# Antibody substitutions against a Gilvibacter DUF2147 protein

The target is a DUF2147 domain-containing protein from Gilvibacter. Its site spans strands and loops, mixing hydrophobic patches with charged side chains.

Target sequence: MKRRSLLFTVLFLLTHVVLTAQNSGKGPDAVLGRYWTPTKNAKIEIYKEGAKYYGKTVWTERSGVDTLNPDPKKRNQSLLGLVFLTDFTYDDGKYVDGQIYDPQNGNIYSCKMWLEPDGDLKARGYIGISLFGRTEVFEKIEE

Starting antibody Fv: VH: QVQLVQSGAEVKKPGASVKVSCKAFGYYFFFFEIHWVRQAPGQGLEWVGWIILNSGEINYAQKFQGRVTMTRDTSISTAYMELSRLRSDDTAVYYCAREEFVDLALGIWGQGTMVTVSS VL: DIQMTQSPSSVSASVGDRVTIACRASESIISTLNWYQQRPGKAPQLLIYAASNLQSGVPSRFSGSGSGTDFTLTINSLQPEDFATYYCQQAFSGRRTFGGGTKLEIK

Structure prediction before any mutation:
Amino acid sequence: MKRRSLLFTVLFLLTHVVLTAQNSGKGPDAVLGRYWTPTKNAKIEIYKEGAKYYGKTVWTERSGVDTLNPDPKKRNQSLLGLVFLTDFTYDDGKYVDGQIYDPQNGNIYSCKMWLEPDGDLKARGYIGISLFGRTEVFEKIEE
Amino acid sequence: QVQLVQSGAEVKKPGASVKVSCKAFGYYFFFFEIHWVRQAPGQGLEWVGWIILNSGEINYAQKFQGRVTMTRDTSISTAYMELSRLRSDDTAVYYCAREEFVDLALGIWGQGTMVTVSS
Amino acid sequence: DIQMTQSPSSVSASVGDRVTIACRASESIISTLNWYQQRPGKAPQLLIYAASNLQSGVPSRFSGSGSGTDFTLTINSLQPEDFATYYCQQAFSGRRTFGGGTKLEIK
């Protein structure tokens, strides 16, 4: 009976760990998914690699290439699959210390993101302290 | 290639109006502001105003209040500046320029439109 | 409106020289100061944004510095294509203002 009690305790702990792992995952990962660009001529996907969050185009209305990329070797790369949101870290309800790349001018800006209650993603690009910047709205695409 | 293309030169008489167009070319993920800046012959740059293409929100230099109207047609990615009650000192090259997404700078400029006001 | 004062109004220099151009705002604009180059007969082009950031494609001989009210554009090792007029512009307020310009002429 004591060995059966130990086996049930270990099985309960393993089952609890599995159930806890299955139940984790809405907090910082709420941002994951697909969104319309502000002009609605492309769709982006927010994804996670390691502890950081990224965004790439997954659909574009027209074909195009990243002609103003600061790296000359990348100037013929498609705008489809472009990773333009990089290195965001979740901190207390926001995604901070990231960057946004604008293929329209070839510039990289500091960026922070957050979800609105309706699920839309706001991204604020800025220079230095975020006092000066611009906020864009990426409308959530519901599955 | 120029990413902002403006309408051609205009010759006007005093008291008339002029409307200059500025068409944005390219694949745009973000909305942007179009600024209008003029330059009289041999003179410096003078800011006229801006329009936000998405909302149509405007801001005009105080000097031009009541004489300038900025509009847009988002279906053809075009901004317009209309200046009324023209006088000879309105003779200038009128530029449109795009404000860059974050840096609040005029990163892309049209080729300019010469407006000549003469009797 | 915020007044922008550039000095000097013109400067003569030789290829290879180091040139500095000053811009002063009538009130603090923090670092919301842009620099433009205009070659004769051409539209202006952005050089520097937010006081010190080089626009993509601008040569590294250009640099900007300053904050608050006092700003400087520096050109190290002046090249023939740098003979142009330079304008500063504040973007702190909704109504933008330009400096009066600095004409850089070949000596």

All structures and effects on binding here are computed, not measured. Numbering is sequential along each chain. Antibody residues are marked heavy or light; unmarked residues belong to the target.

## Trial 1: heavy phenylalanine 31 to serine

How does a small polar residue fare in CDR-H1?

Prediction: The modelled interface improves, making this the running best. The phenylalanine rests against target Pro38 and Thr39, whereas serine hydrogen-bonds to Arg134 and Glu136. A compact hydroxyl apparently suits this charged pair.

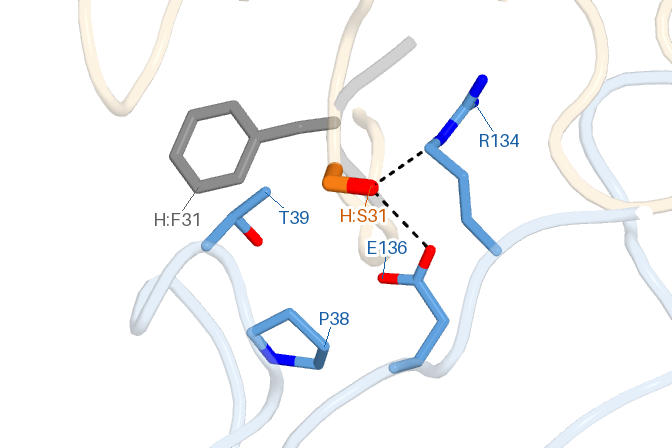
Heavy phenylalanine 31 (gray) to serine (orange), with target Pro38, Thr39, Arg134 and Glu136 (blue). Each close-up shows one of several predicted models, with close polar atoms joined by dashes; a bond that most other predictions lack is treated as absent in the text.

## Trial 2: heavy tyrosine 27 to glutamate, heavy leucine 104 to glutamine, light tyrosine 49 to histidine

What does added polarity do in CDR-H1, CDR-H3 and the light framework?

Prediction: Modelled binding is about the same, and the running best stays. Heavy position 27 loses hydrogen bonds to the Asn41 and Glu61 backbones, and all three new side chains only graze the target. Heavy Asp103 gains a hydrogen bond to Asn107, but the contacts hardly explain this tolerance.

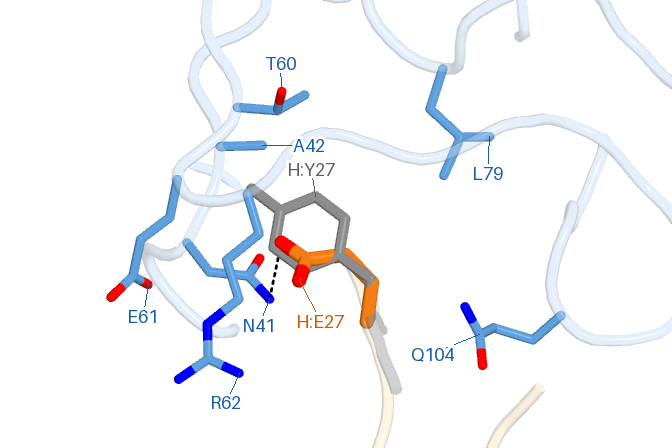
Heavy tyrosine 27 to glutamate, with target Asn41, Glu61 and Arg62.

## Trial 3: heavy tyrosine 27 to threonine, heavy glutamate 99 to tyrosine

What if CDR-H1 loses a ring and CDR-H3 gains one?

Prediction: This variant is predicted to bind more weakly and is dropped. Threonine loses the tyrosine's packing and hydrogen bonds, while heavy position 99 loses its salt bridge to Arg134. Since trial 2 tolerates replacing heavy Tyr27, the salt bridge is the likelier cause.

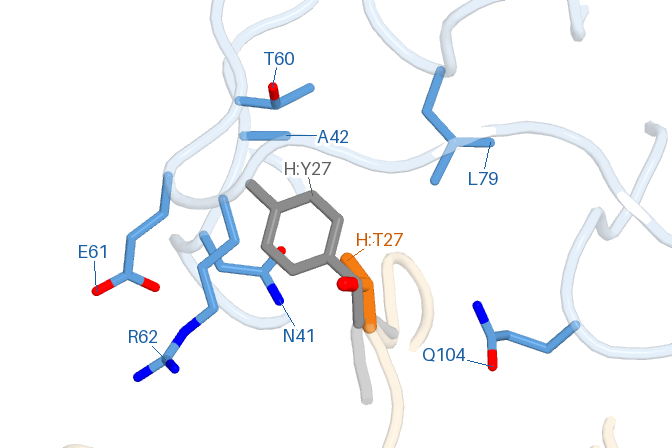
Heavy tyrosine 27 to threonine, with target Asn41, Arg62 and Gln104.

## Trial 4: light isoleucine 30 to leucine, light tyrosine 49 to phenylalanine

Do conservative substitutions in CDR-L1 and the framework matter?

Prediction: The modelled interaction holds steady, and neither is kept. Leucine gives up the isoleucine's contact with Phe132. Phenylalanine loses Asn107 but still meets Ile127, suggesting the tyrosine hydroxyl is dispensable.

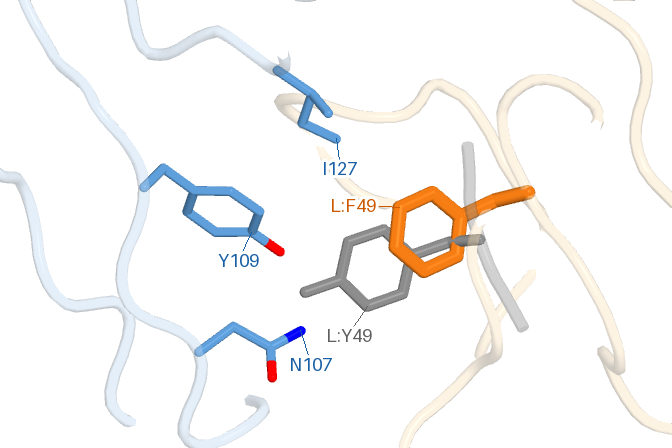
Light tyrosine 49 to phenylalanine, with target Asn107, Tyr109 and Ile127.

## Trial 5: light glycine 94 to aspartate

How does CDR-L3 respond to an acid?

Prediction: Computed binding is essentially unchanged, so glycine stays. Neither residue makes lasting contact with the target, which probably explains the indifference.

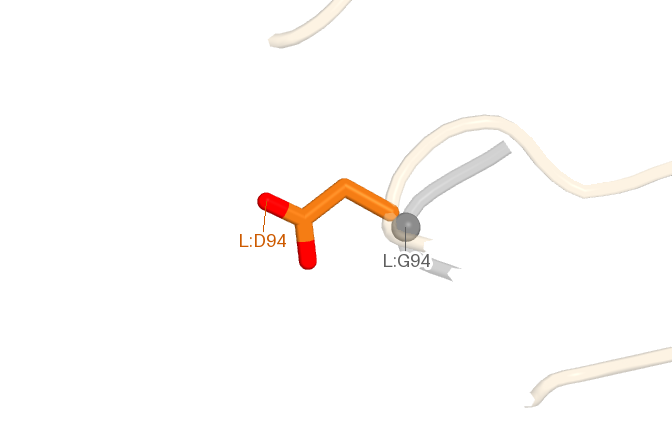
Light glycine 94 to aspartate, with no target residue close enough to draw.

## Trial 6: heavy glutamate 33 to tyrosine, heavy aspartate 103 to serine

What follows from removing acids in CDR-H1 and CDR-H3?

Prediction: The design is predicted to bind far more tightly and becomes the running best. Tyrosine lies against Arg134, replacing a salt bridge. Serine gives up the aspartate's hydrogen bond to Tyr109 and only brushes Ile127 and Phe132. Aromatic rings pair well with arginine, and shedding charge near hydrophobic residues may make burial cheaper, but neither substitution is tested alone.

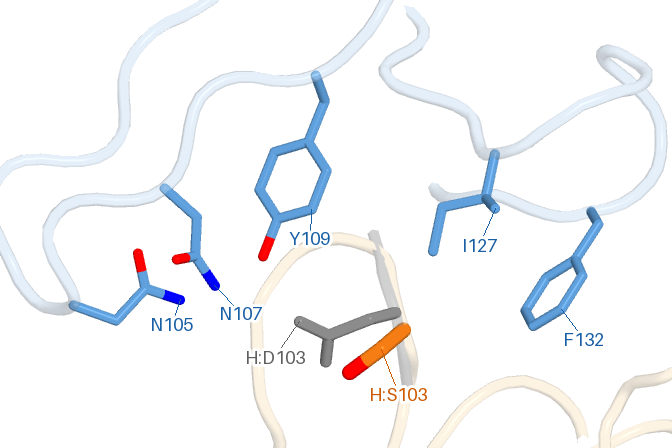
Heavy aspartate 103 to serine, with target Tyr109, Ile127 and Phe132.

## Trial 7: heavy serine 103 to threonine, light serine 31 to isoleucine, light asparagine 53 to arginine

Do larger residues in CDR-H3, CDR-L1 and CDR-L2 change anything?

Prediction: The modelled interface is comparable, and none is carried forward. Threonine reaches Tyr109, isoleucine keeps the serine's contact with Phe132, and arginine newly skims Ile127. These modest additions appear to offer little.

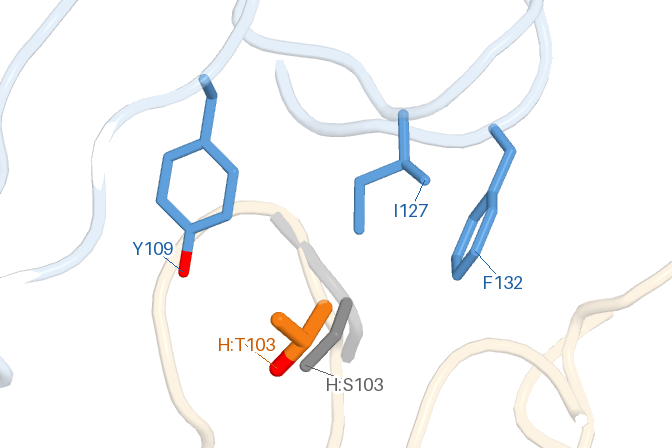
Heavy serine 103 to threonine, with target Tyr109, Ile127 and Phe132.

## Trial 8: heavy valine 102 to tryptophan, heavy serine 103 to isoleucine, heavy leucine 104 to tryptophan

How does a bulkier CDR-H3 fare?

Prediction: The combination is computed to be unfavorable and is discarded. All three touch more of the target, but heavy Trp102 abandons the valine's Tyr126 and Ile127 contacts. It reaches Ile100 and Asp102, which heavy Phe101 loses, suggesting that the added bulk displaces a well-seated neighbor.

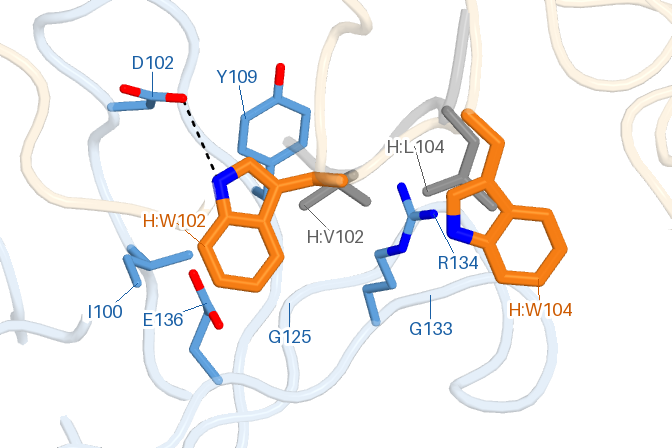
Heavy valine 102 and leucine 104, each to tryptophan, with target Ile100, Tyr109 and Arg134.

## Trial 9: light threonine 32 to glutamate

What does a negative charge do in CDR-L1?

Prediction: The modelled interaction gets weaker, so threonine stays. Both residues touch Phe132, but light Ile30 loses Leu131 and light Ala50 loses Ile127. A carboxylate, which prefers water, probably suits this hydrophobic loop poorly.

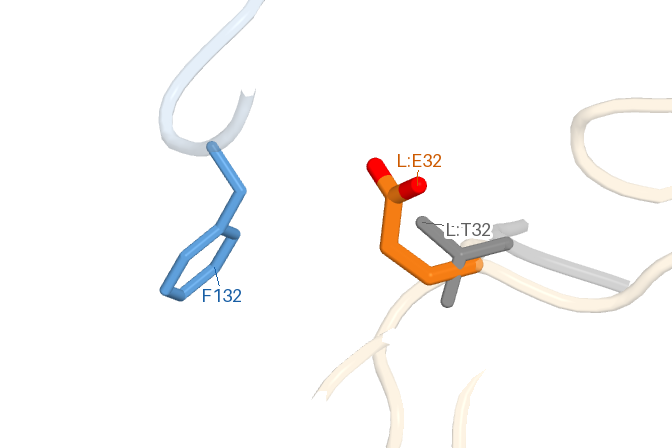
Light threonine 32 to glutamate, with target Phe132.

## Trial 10: heavy tyrosine 33 to phenylalanine

Does this CDR-H1 hydroxyl matter?

Prediction: The two are similar predicted binders, and tyrosine remains. Either ring rests against Arg134, so that contact seems not to need the hydroxyl.

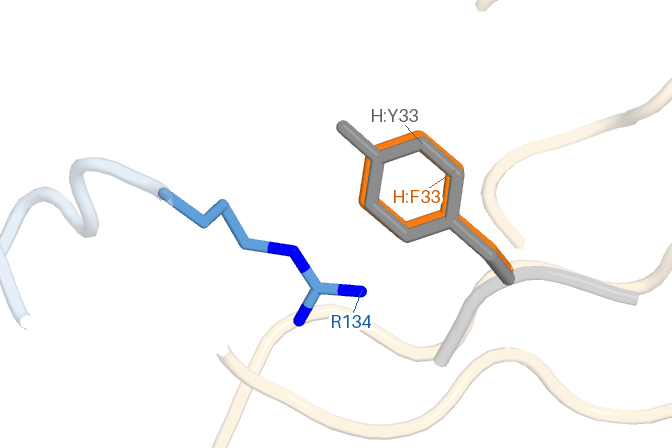
Heavy tyrosine 33 to phenylalanine, with target Arg134.

## Trial 11: heavy tyrosine 33 to glutamate, heavy glutamate 100 to leucine, light threonine 32 to proline

What if an acid moves from CDR-H3 to CDR-H1 while CDR-L1 gains proline?

Prediction: The modelled interface deteriorates sharply, and the running best stands. Heavy position 33 trades ring packing for its earlier Arg134 salt bridge. Leucine touches Asn105 but cannot keep the glutamate's hydrogen bond to it, while proline retains Phe132. The lost ring and hydrogen bond may both contribute, as may proline's rigidity.

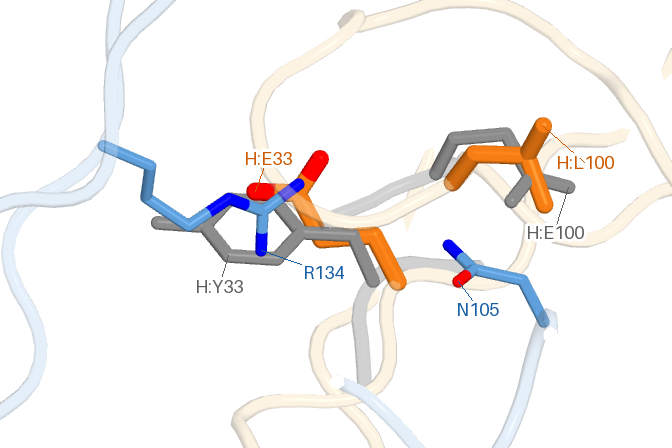
Heavy glutamate 100 to leucine and heavy tyrosine 33 to glutamate, with target Asn105 and Arg134.

## Trial 12: heavy asparagine 54 to glycine, heavy serine 103 to glutamate, heavy alanine 105 to lysine

How do a CDR-H2 glycine and two CDR-H3 charges combine?

Prediction: This much poorer predicted binder is set aside. Glycine loosens the contact with Thr39, and lysine, like alanine, finds no stable target partner. Glutamate hydrogen-bonds to Tyr109 and presses against Ile127, which serine only brushes. Burying an acid here may be costly, consistent with trial 6, although its effect is not isolated.

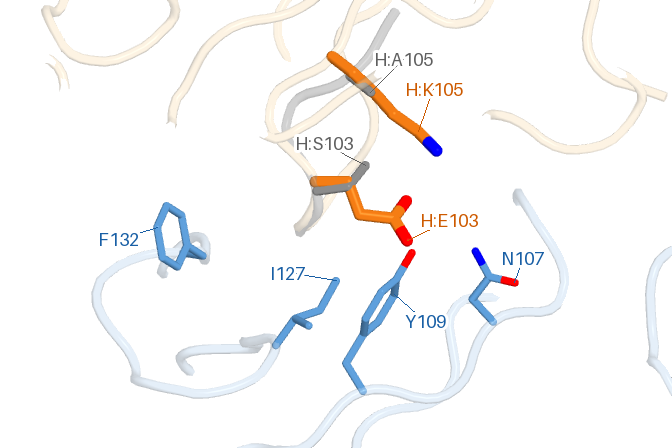
Heavy serine 103 to glutamate and heavy alanine 105 to lysine, with target Tyr109, Ile127 and Phe132.

## Trial 13: heavy asparagine 54 to glycine, heavy glutamate 100 to glutamine, light serine 31 to isoleucine

What if that glycine accompanies a CDR-H3 amide and a CDR-L1 isoleucine?

Prediction: The set is computed to be unfavorable and is not kept. Glycine loses Thr39, glutamine loses the glutamate's hydrogen bonds to Asn105 and Arg134, and isoleucine maintains contact with Phe132. Trial 7 tolerates light Ile31, so suspicion falls on the heavy substitutions.

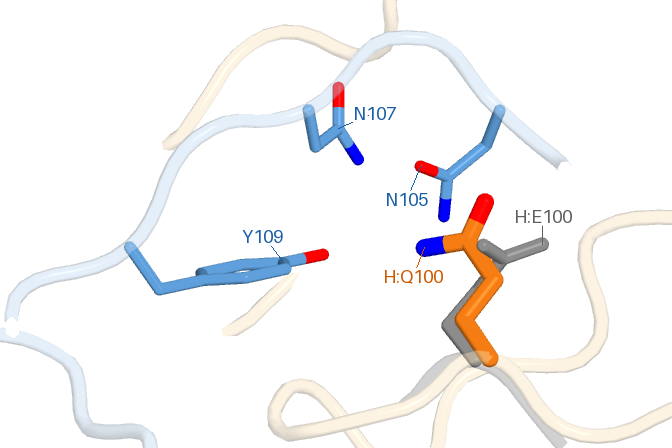
Heavy glutamate 100 to glutamine, with target Asn105, Asn107 and Tyr109.

## Trial 14: heavy asparagine 54 to phenylalanine, heavy phenylalanine 101 to methionine

What happens when CDR-H2 gains a ring and CDR-H3 loses one?

Prediction: The modelled interaction weakens, leaving the running best in place. Heavy position 54 still touches Thr39. Methionine keeps Ile100, Asp102 and Glu136 but loses packing against Tyr109 and Arg134. A flexible chain may fill this space less well than a flat ring, though either substitution could be responsible.

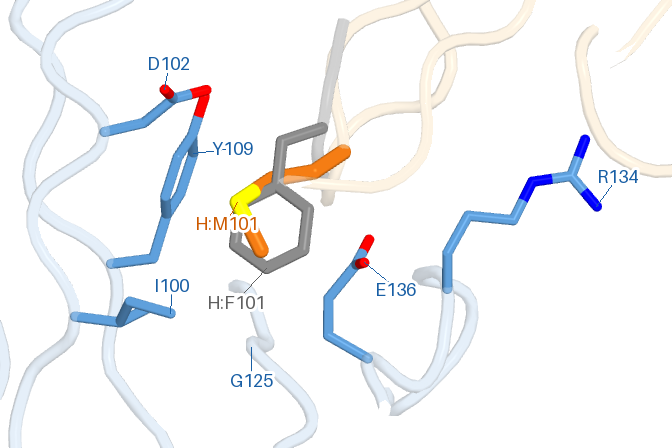
Heavy phenylalanine 101 to methionine, with target Ile100, Tyr109 and Arg134.

## Trial 15: heavy phenylalanine 32 to isoleucine, light serine 31 to isoleucine, light threonine 32 to glycine

What does reshaping CDR-H1 and CDR-L1 together do?

Prediction: This better predicted binder becomes the running best. Heavy Ile32 meets Thr39, whereas phenylalanine has no lasting target contact. Light Ile31 adds Ile127 to its Phe132 contact, while light Gly32 largely withdraws from Phe132. Earlier variants with light Ile31 bring no gain, so glycine may give it room, or heavy Ile32 may supply the benefit.

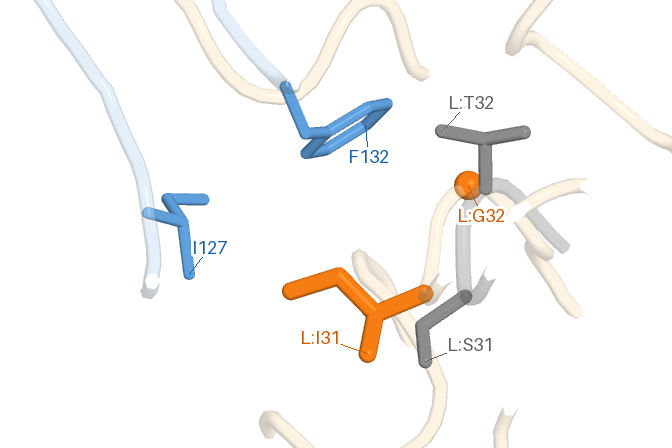
Light serine 31 to isoleucine and light threonine 32 to glycine, with target Ile127 and Phe132.

## The overall best design

The best design combines trials 1, 6 and 15: heavy Ser31, Ile32, Tyr33 and Ser103, with light Ile31 and Gly32. It is predicted to bind far more tightly than the start, with a confidently modelled interface.

Final sequence: VH: QVQLVQSGAEVKKPGASVKVSCKAFGYYFFSIYIHWVRQAPGQGLEWVGWIILNSGEINYAQKFQGRVTMTRDTSISTAYMELSRLRSDDTAVYYCAREEFVSLALGIWGQGTMVTVSS VL: DIQMTQSPSSVSASVGDRVTIACRASESIIIGLNWYQQRPGKAPQLLIYAASNLQSGVPSRFSGSGSGTDFTLTINSLQPEDFATYYCQQAFSGRRTFGGGTKLEIK

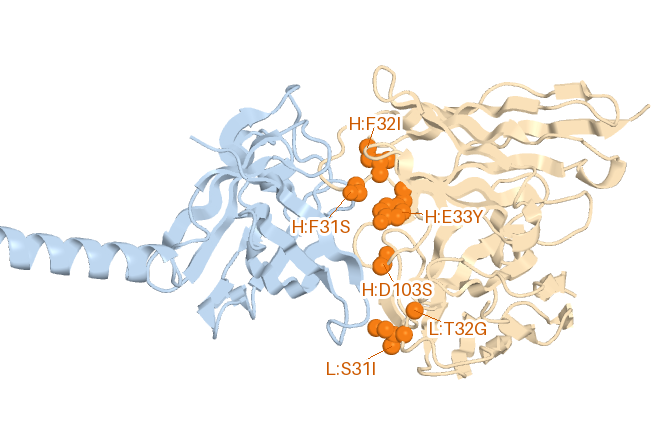
The final complex, with the target pale blue, the antibody pale orange and substituted side chains as orange spheres.

## What this target wants

The predictions favor a hydrophobic core of heavy Phe29, Phe30, Phe101 and Val102 against the target's strands, although the first two are never varied. Around target Arg134 and Glu136, they favor a small hydrogen-bonding residue at heavy 31, an aromatic ring at heavy 33 and glutamate at heavy 99. Heavy Glu100 and heavy Asn54, contacting Asn105 and Thr39 respectively, also appear worth keeping. The target loop bearing Ile127 and Phe132 seems to prefer uncharged partners, such as light Ile31 beside light Gly32, and serine or threonine at heavy 103.

The predictions disfavor glutamate at light 32 and, less certainly because those substitutions come in groups, acids at heavy 33 or 103 and extra bulk across heavy 102 to 104.